# Antibody replacements at an Aha1-like domain interface

The target is Activator of Hsp90 ATPase homologue 1/2-like C-terminal domain-containing protein.

Target sequence: MVNYVINAPPGIQEFIITRIFNESRGIVFKTVTDPLLVPQWWGPSRLTTKVHKMVVTPGGSWRFLQWDEGGKEYGFHGVYHDVVIPDRLVYTMEFEGLPGHASLVIDKFTEQDRKTTMTSKTIFQSIEDRDQMLQWGMEEGTSETTKRLNELLAKNEFKNKLKKEGLLE

Starting antibody Fv: VH: QVQLVQSGAEVKKPGASVKVSCKASGYTITSYAINWVRQATGQGLEWMGWIIPRIDKPGYAQKFQGRVTMTRNTSISTAYMELSSLRSEDTAVYYCARYYRFTIGPGFGYWGQGTTVTVSS VL: QSVLTQPPSVSAAPGQKVTISCSGSSSNIGVFFVSWYQQLPGTAPKLLIYDADSRPSGIPDRFSGSKSGTSATLGITGLQTGDEADYYCGTLDLSGIPRTVFGGGTKLTVL

Co-folded model of the target and the binder:
Amino acid sequence: MVNYVINAPPGIQEFIITRIFNESRGIVFKTVTDPLLVPQWWGPSRLTTKVHKMVVTPGGSWRFLQWDEGGKEYGFHGVYHDVVIPDRLVYTMEFEGLPGHASLVIDKFTEQDRKTTMTSKTIFQSIEDRDQMLQWGMEEGTSETTKRLNELLAKNEFKNKLKKEGLLE
Amino acid sequence: QVQLVQSGAEVKKPGASVKVSCKASGYTITSYAINWVRQATGQGLEWMGWIIPRIDKPGYAQKFQGRVTMTRNTSISTAYMELSSLRSEDTAVYYCARYYRFTIGPGFGYWGQGTTVTVSS
Amino acid sequence: QSVLTQPPSVSAAPGQKVTISCSGSSSNIGVFFVSWYQQLPGTAPKLLIYDADSRPSGIPDRFSGSKSGTSATLGITGLQTGDEADYYCGTLDLSGIPRTVFGGGTKLTVL
Repeated sequence: MVNYVINAPPGIQEFIITRIFNESRGIVFKTVTDPLLVPQWWGPSRLTTKVHKMVVTPGGSWRFLQWDEGGKEYGFHGVYHDVVIPDRLVYTMEFEGLPGHASLVIDKFTEQDRKTTMTSKTIFQSIEDRDQMLQWGMEEGTSETTKRLNELLAKNEFKNKLKKEGLLE
Repeated sequence: QVQLVQSGAEVKKPGASVKVSCKASGYTITSYAINWVRQATGQGLEWMGWIIPRIDKPGYAQKFQGRVTMTRNTSISTAYMELSSLRSEDTAVYYCARYYRFTIGPGFGYWGQGTTVTVSS
Repeated sequence: QSVLTQPPSVSAAPGQKVTISCSGSSSNIGVFFVSWYQQLPGTAPKLLIYDADSRPSGIPDRFSGSKSGTSATLGITGLQTGDEADYYCGTLDLSGIPRTVFGGGTKLTVL
């Protein structure tokens, strides 16, 4: 079950993804910020993901590495600028295969009726950078990543891990 | 399975217009741009432009600015290319194409079967 | 006058290896990955290589790609008569409004 909406306003270098999860925002926030969990949901399933570093504090850096079946490497990195648990993340993102085109991502988490709305706004350096992402299949990657994150959030073993770490009773 | 199926061959006189359709199946048409590429007999591939279906935004090669219009109807998963003021030099096979997967740079993994447009006096 | 330059033709005997070059610039191959296409007579192009060196499902490993600086190379080993075709390189170009560019094509003859 994939439940998300994409908004790409014309004439503005923004791309907005709104996702709804049947889970509390504390758990959703932890799931997207935990380096042990990121490999299980981040990116398309055809790629293997490893967290090289992920320091989730203002000024902390992050870097994820991905490989396809043939061993081709893809790298992404950035810096966290704002971390307000469990409400908000602000960080930069740069694909290492296209240097010089870093974007700013703003994630907001709100909870109502035991569901979490996660709104991710990506602000690109230009309209052209935003449009290239729409051309290159970013939506298909978003759909798959959202599905993987939903599946992770639904698992009993995942919830037991969070109880052990003090996030659930 | 991703497929792109184009409309049939067209014979046109100079000065007329032609509109070629490209029906997408096996994926959600808003996920990728649809590109248009033509090839005259014995010639190479010539990129004409794209349409970004999610935002209804085309981008055209400078050579075709003013003569080409690229559109889409997402409810029937179809993209269109219309070329006006046809000349004999526009005689070619016209293809629609989509990227194979998310990638940095064009890797067109899915092509329509081609639409032959003949412009003769 | 193609933005990407390919040799017009190459030839070799069955079983041999050939390479096909694609020369570009810092505004295209220097920034973006390269794709390669095979076009058999009367058919649409077929993707052989994407992202400079990756093969789509169903493309045998005797086809290989590489990129260095502003140039790319398609390698074909174990040549077969069925490999006789036109070959094109392609990429994005930023020297103006972003656009797709193709090389002029290389006719491979298997003798």

All structures and binding outcomes here are computed predictions, not measurements.

## Heavy-chain contacts around target W136

The H:T30→S + H:Y99→V variant is predicted to lose much of the starting affinity (H: and L: mark the sequentially numbered heavy and light chains; target residues have no prefix). H:T30 only grazes E139, whereas H:Y99 rests against Q135 and W136. Losing the ring is the likelier cause, but the variant cannot be placed reliably on the target.

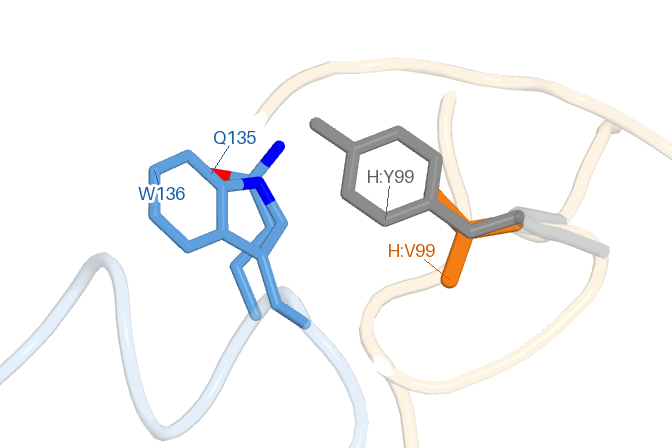
H:Y99→V beside Q135 and W136, with the old side chain gray, the new one orange and target residues blue. These views use one predicted model apiece and draw its polar contacts as dashes; a bond that most other predictions lack is treated as absent in the text.

Modeled next is H:Y32→W + H:I55→S, which appears to impair binding severely. H:Y32 lies against W136, G137 and E140, hydrogen-bonding to the last, while H:I55 meets A8 and L134. No dependable complex emerges; tryptophan may crowd the helix, or serine may give up useful nonpolar contact.

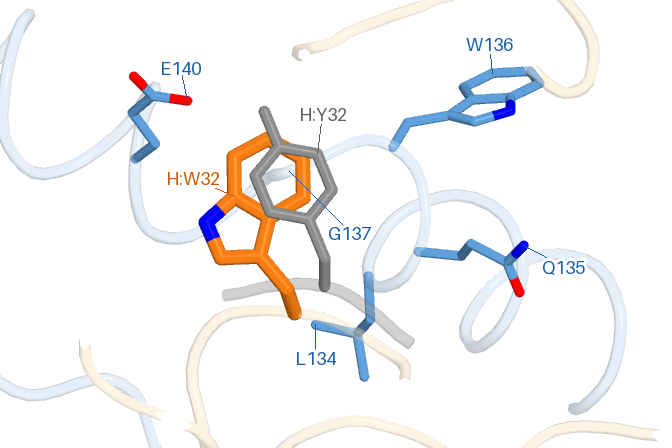
H:Y32→W beside target W136, G137 and E140.

H:Y99→E + H:I104→V is expected to weaken the complex greatly. Both original residues touch W136, and H:I104 also reaches F95. The new arrangement is uncertain, but a charge and a shorter side chain could each suit this aromatic surface poorly.

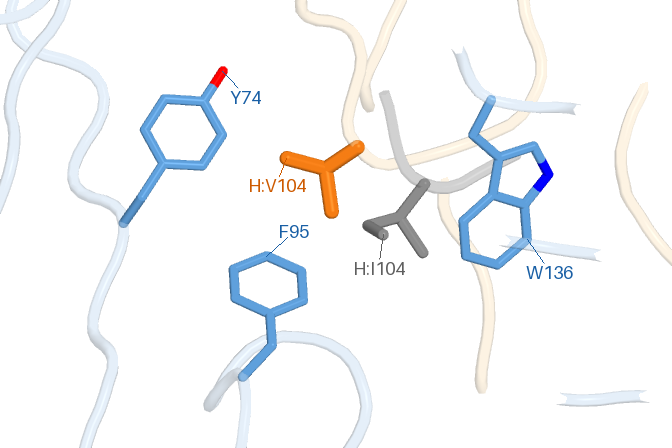
H:I104→V, overlaid on the earlier design's pose, near target Y74, F95 and W136.

With H:Y99→I + H:R101→G, the complex is predicted to form far less readily. Glycine removes a positive charge close to R46, along with the side chain resting there, and isoleucine removes the ring beside Q135 and W136. Any relief of repulsion seems insufficient, and no trustworthy pose results. The starting design remains the current lead.

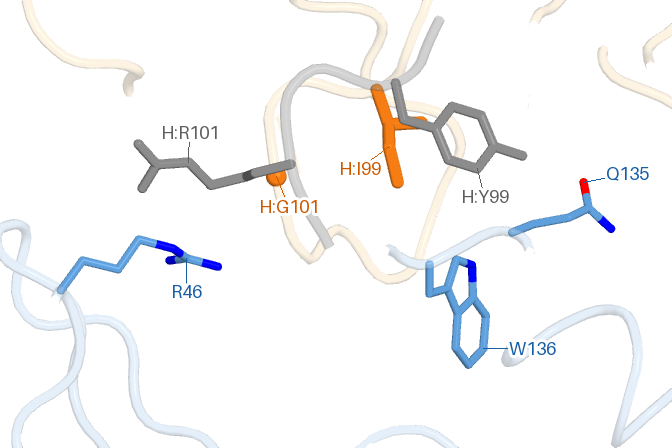
H:Y99→I + H:R101→G near target R46, Q135 and W136.

## CDR-H3 and the light-chain edge

H:P106→L + L:V31→R counts as a gain in predicted binding and becomes the current lead. Proline makes no lasting contact, whereas leucine reaches W136. L:R31 merely brushes L98 and H101, much as valine brushes G97 and L98. Covering W136 plausibly outweighs some packing lost at D131 and K72, although neither replacement is tested alone.

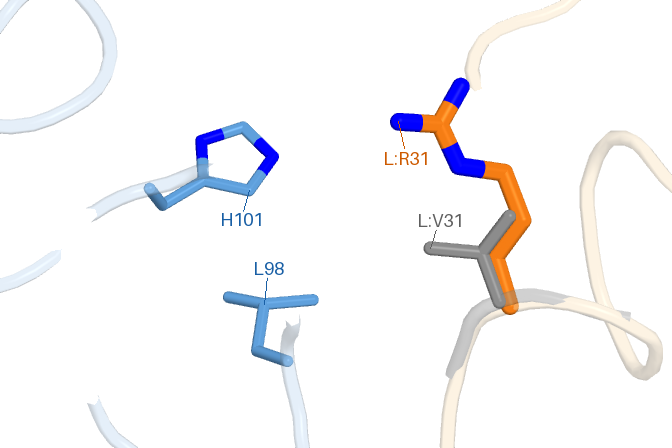
L:V31→R near target L98 and H101.

With L:L92→D, predicted binding goes down. Aspartate turns a glancing contact with W136 into a hydrogen bond, and other light-chain residues gain packing, but the backbone hydrogen bond between H:S31 and G137 disappears. The new bond may not repay the cost of stripping water from a carboxylate.

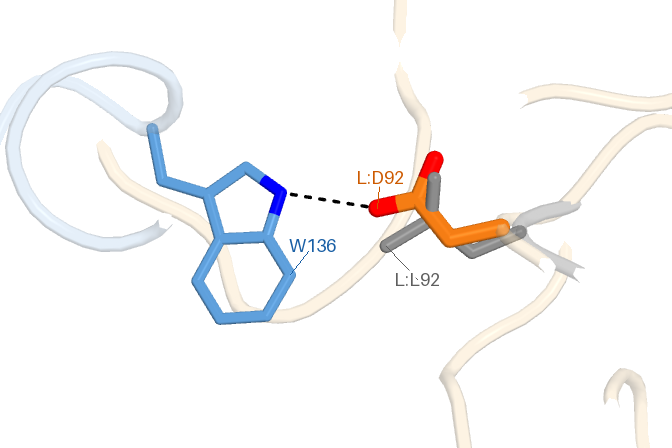
L:L92→D beside target W136.

## Along the target's helical face

The H:Y32→F + H:P58→A variant gains predicted affinity and becomes the current lead. Phenylalanine keeps the contacts with W136, G137 and E140 without the hydrogen bond to E140, so the hydroxyl appears dispensable. The H:S31 bond to G137 is also lost, and neither residue at H:58 holds a target contact. The contacts therefore do not explain the gain.

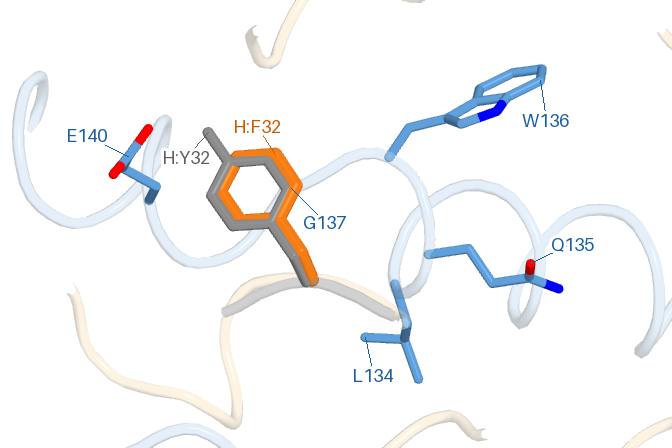
H:Y32→F beside target W136, G137 and E140.

When L:R31→K + L:L92→F is modeled, binding appears essentially unaffected. Lysine skims L98 where arginine has no persistent partner, position L:92 exchanges W136 for Q132, and H:F102 loses M133. These shifts may roughly cancel, and the pair is not carried forward.

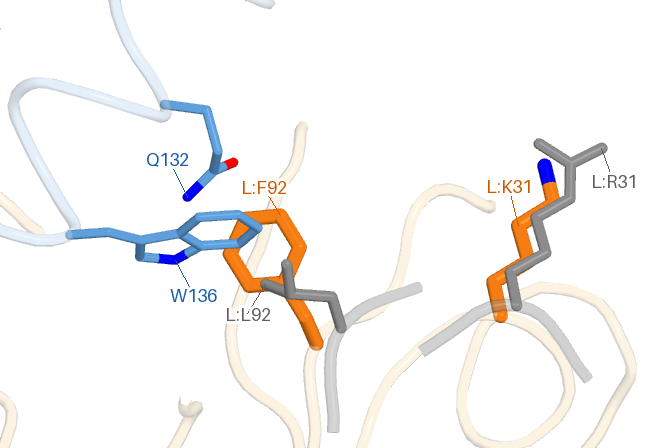
L:R31→K + L:L92→F, with target Q132 and W136.

H:I52→D + H:L106→M is expected to weaken the complex sharply. H:I52 sits against D131, L134 and Q135, and H:L106 against W136. Aspartate would bring a negative charge toward D131, a plausible penalty, but the binding mode is unresolved and methionine may contribute.

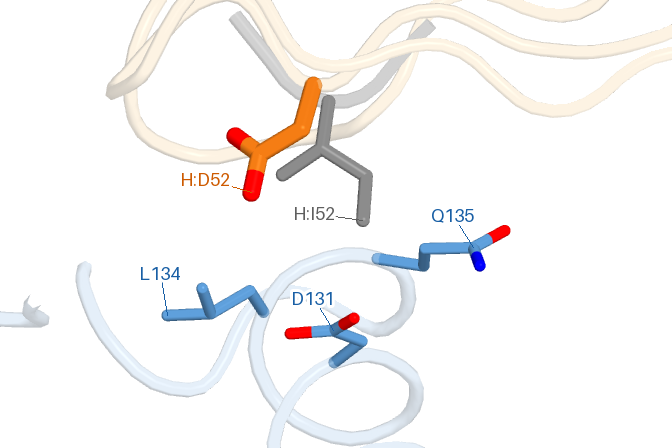
H:I52→D, overlaid on the earlier design's pose, near target D131, L134 and Q135.

Upon H:F32→L, the complex is predicted to form much less readily. Phenylalanine spans W136, G137 and E140, while the leucine design finds no convincing placement. This single replacement suggests that a flat ring fits over the glycine-exposed helix backbone better than a branched side chain does.

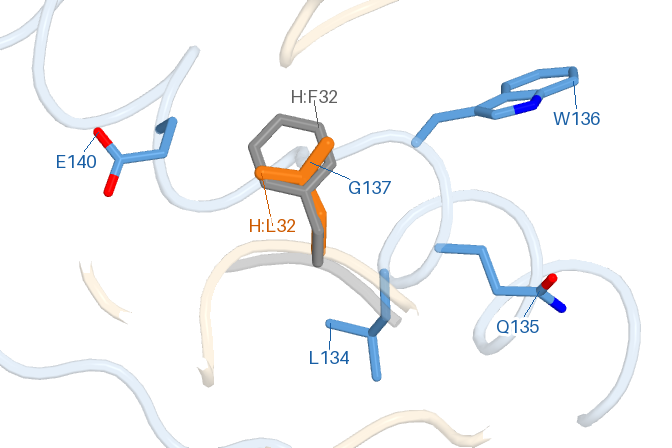
H:F32→L beside target W136, G137 and E140.

## The F95 patch and the flanks of the helix

H:T103→L ranks as an improvement in predicted binding and becomes the current lead. Threonine scarcely reaches Y74, whereas leucine settles among F76, F95, M133 and W136. Filling this hydrophobic patch probably accounts for the gain. Neighbors also adjust: H:R101 forms a salt bridge with E69, H:S31 meets E140 and H:I104 trades L98 for Y74, while H:Y99 releases Q135 and H:F102 releases M133.

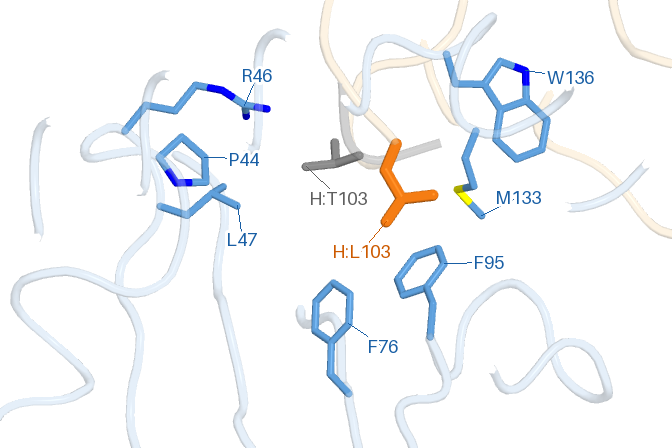
H:T103→L among target F76, F95, M133 and W136.

With H:R54→N + H:I55→Q, computed binding falls steeply. In the current lead, H:R54 forms a salt bridge with E139, and H:I55 nestles against A8, P10 and L134. Neutral, polar amides would reproduce neither interaction well, though the variant's geometry is too uncertain to interpret.

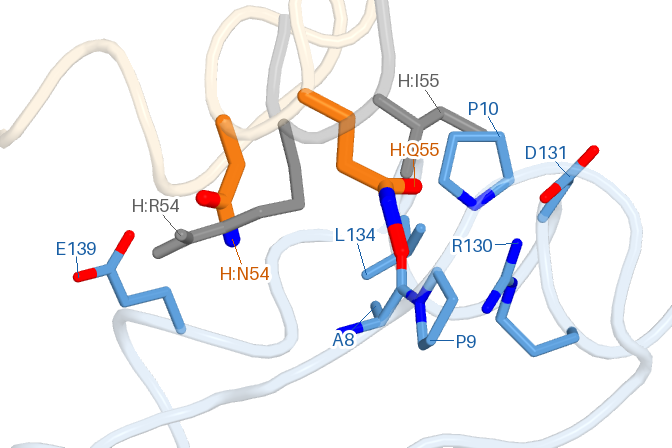
H:R54→N + H:I55→Q near target A8, P10, L134 and E139.

The H:Y99→W + H:F102→M variant suffers a large loss of predicted affinity. Tryptophan still touches W136. Methionine keeps G137, M138 and G141 but exchanges W136 for P44. H:L106 also loses W136, and H:L103 loses F95. Disturbed packing around these aromatics seems to outweigh new contacts at G137 and K72, and either replacement could be responsible.

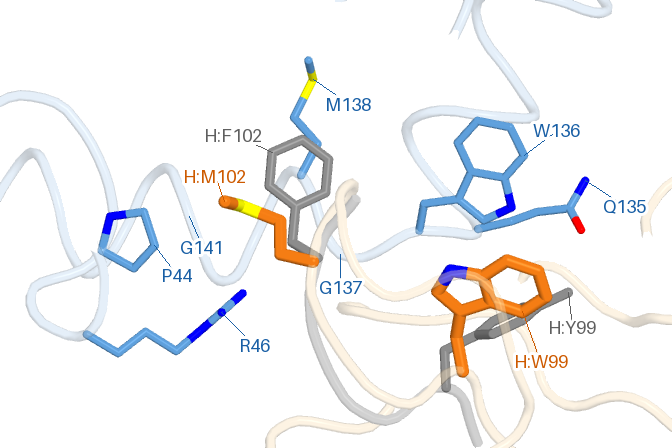
H:Y99→W + H:F102→M near target P44, W136, G137, M138 and G141.

Modeling H:I104→Y indicates impaired binding. Tyrosine retains isoleucine's contacts with Y74 and F95, adds L47 and F76, and hydrogen-bonds to Q66. These additions do not explain the decline, although accommodating a larger, partly polar ring may carry a cost.

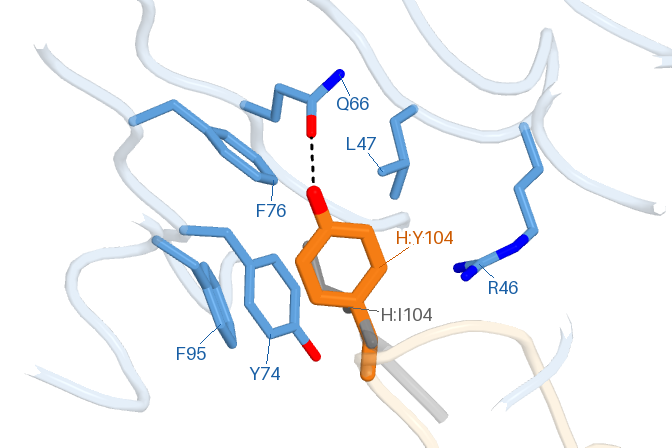
H:I104→Y among target L47, Q66, Y74, F76 and F95.

## The interface as a whole

The best design carries H:Y32→F + H:P58→A + H:T103→L + H:P106→L + L:V31→R. It is predicted to bind far better than the start, and its interface is modeled with confidence.

Final sequence: VH: QVQLVQSGAEVKKPGASVKVSCKASGYTITSFAINWVRQATGQGLEWMGWIIPRIDKAGYAQKFQGRVTMTRNTSISTAYMELSSLRSEDTAVYYCARYYRFLIGLGFGYWGQGTTVTVSS VL: QSVLTQPPSVSAAPGQKVTISCSGSSSNIGRFFVSWYQQLPGTAPKLLIYDADSRPSGIPDRFSGSKSGTSATLGITGLQTGDEADYYCGTLDLSGIPRTVFGGGTKLTVL

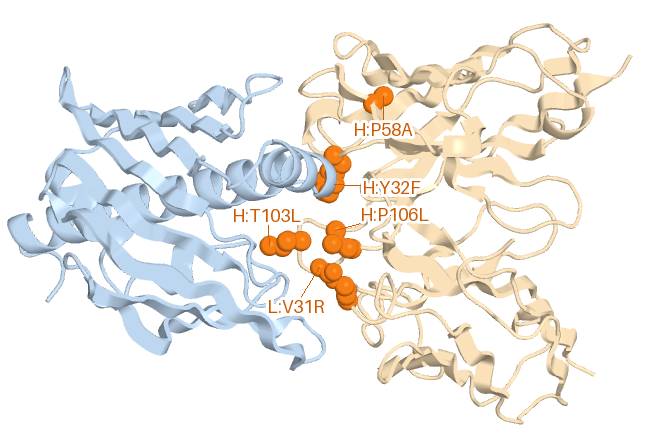
The final complex, with the target pale blue, the binder pale orange and side chains that differ from the start as orange spheres.

The predictions favor a hydrophobic enclosure for target W136, built from aromatic H:F32, H:Y99 and H:F102 and leucines at H:103, H:106 and L:92. Medium-sized aliphatic residues at H:103 and H:104 extend it over F76, F95 and Y74, while H:I52 and H:I55 cover L134. Complementary charges line the rim: H:R54 with E139, H:K57 with D131, H:R101 with E69, and L:D51 and L:D53 with K72.

Single replacements argue against leucine at H:32, aspartate at L:92 and tyrosine at H:104. Paired replacements, with less certain attribution, argue against changing H:Y99 or making H:52 or H:55 polar. Overall, the models favor well-fitted nonpolar side chains over added bulk or extra hydrogen bonds.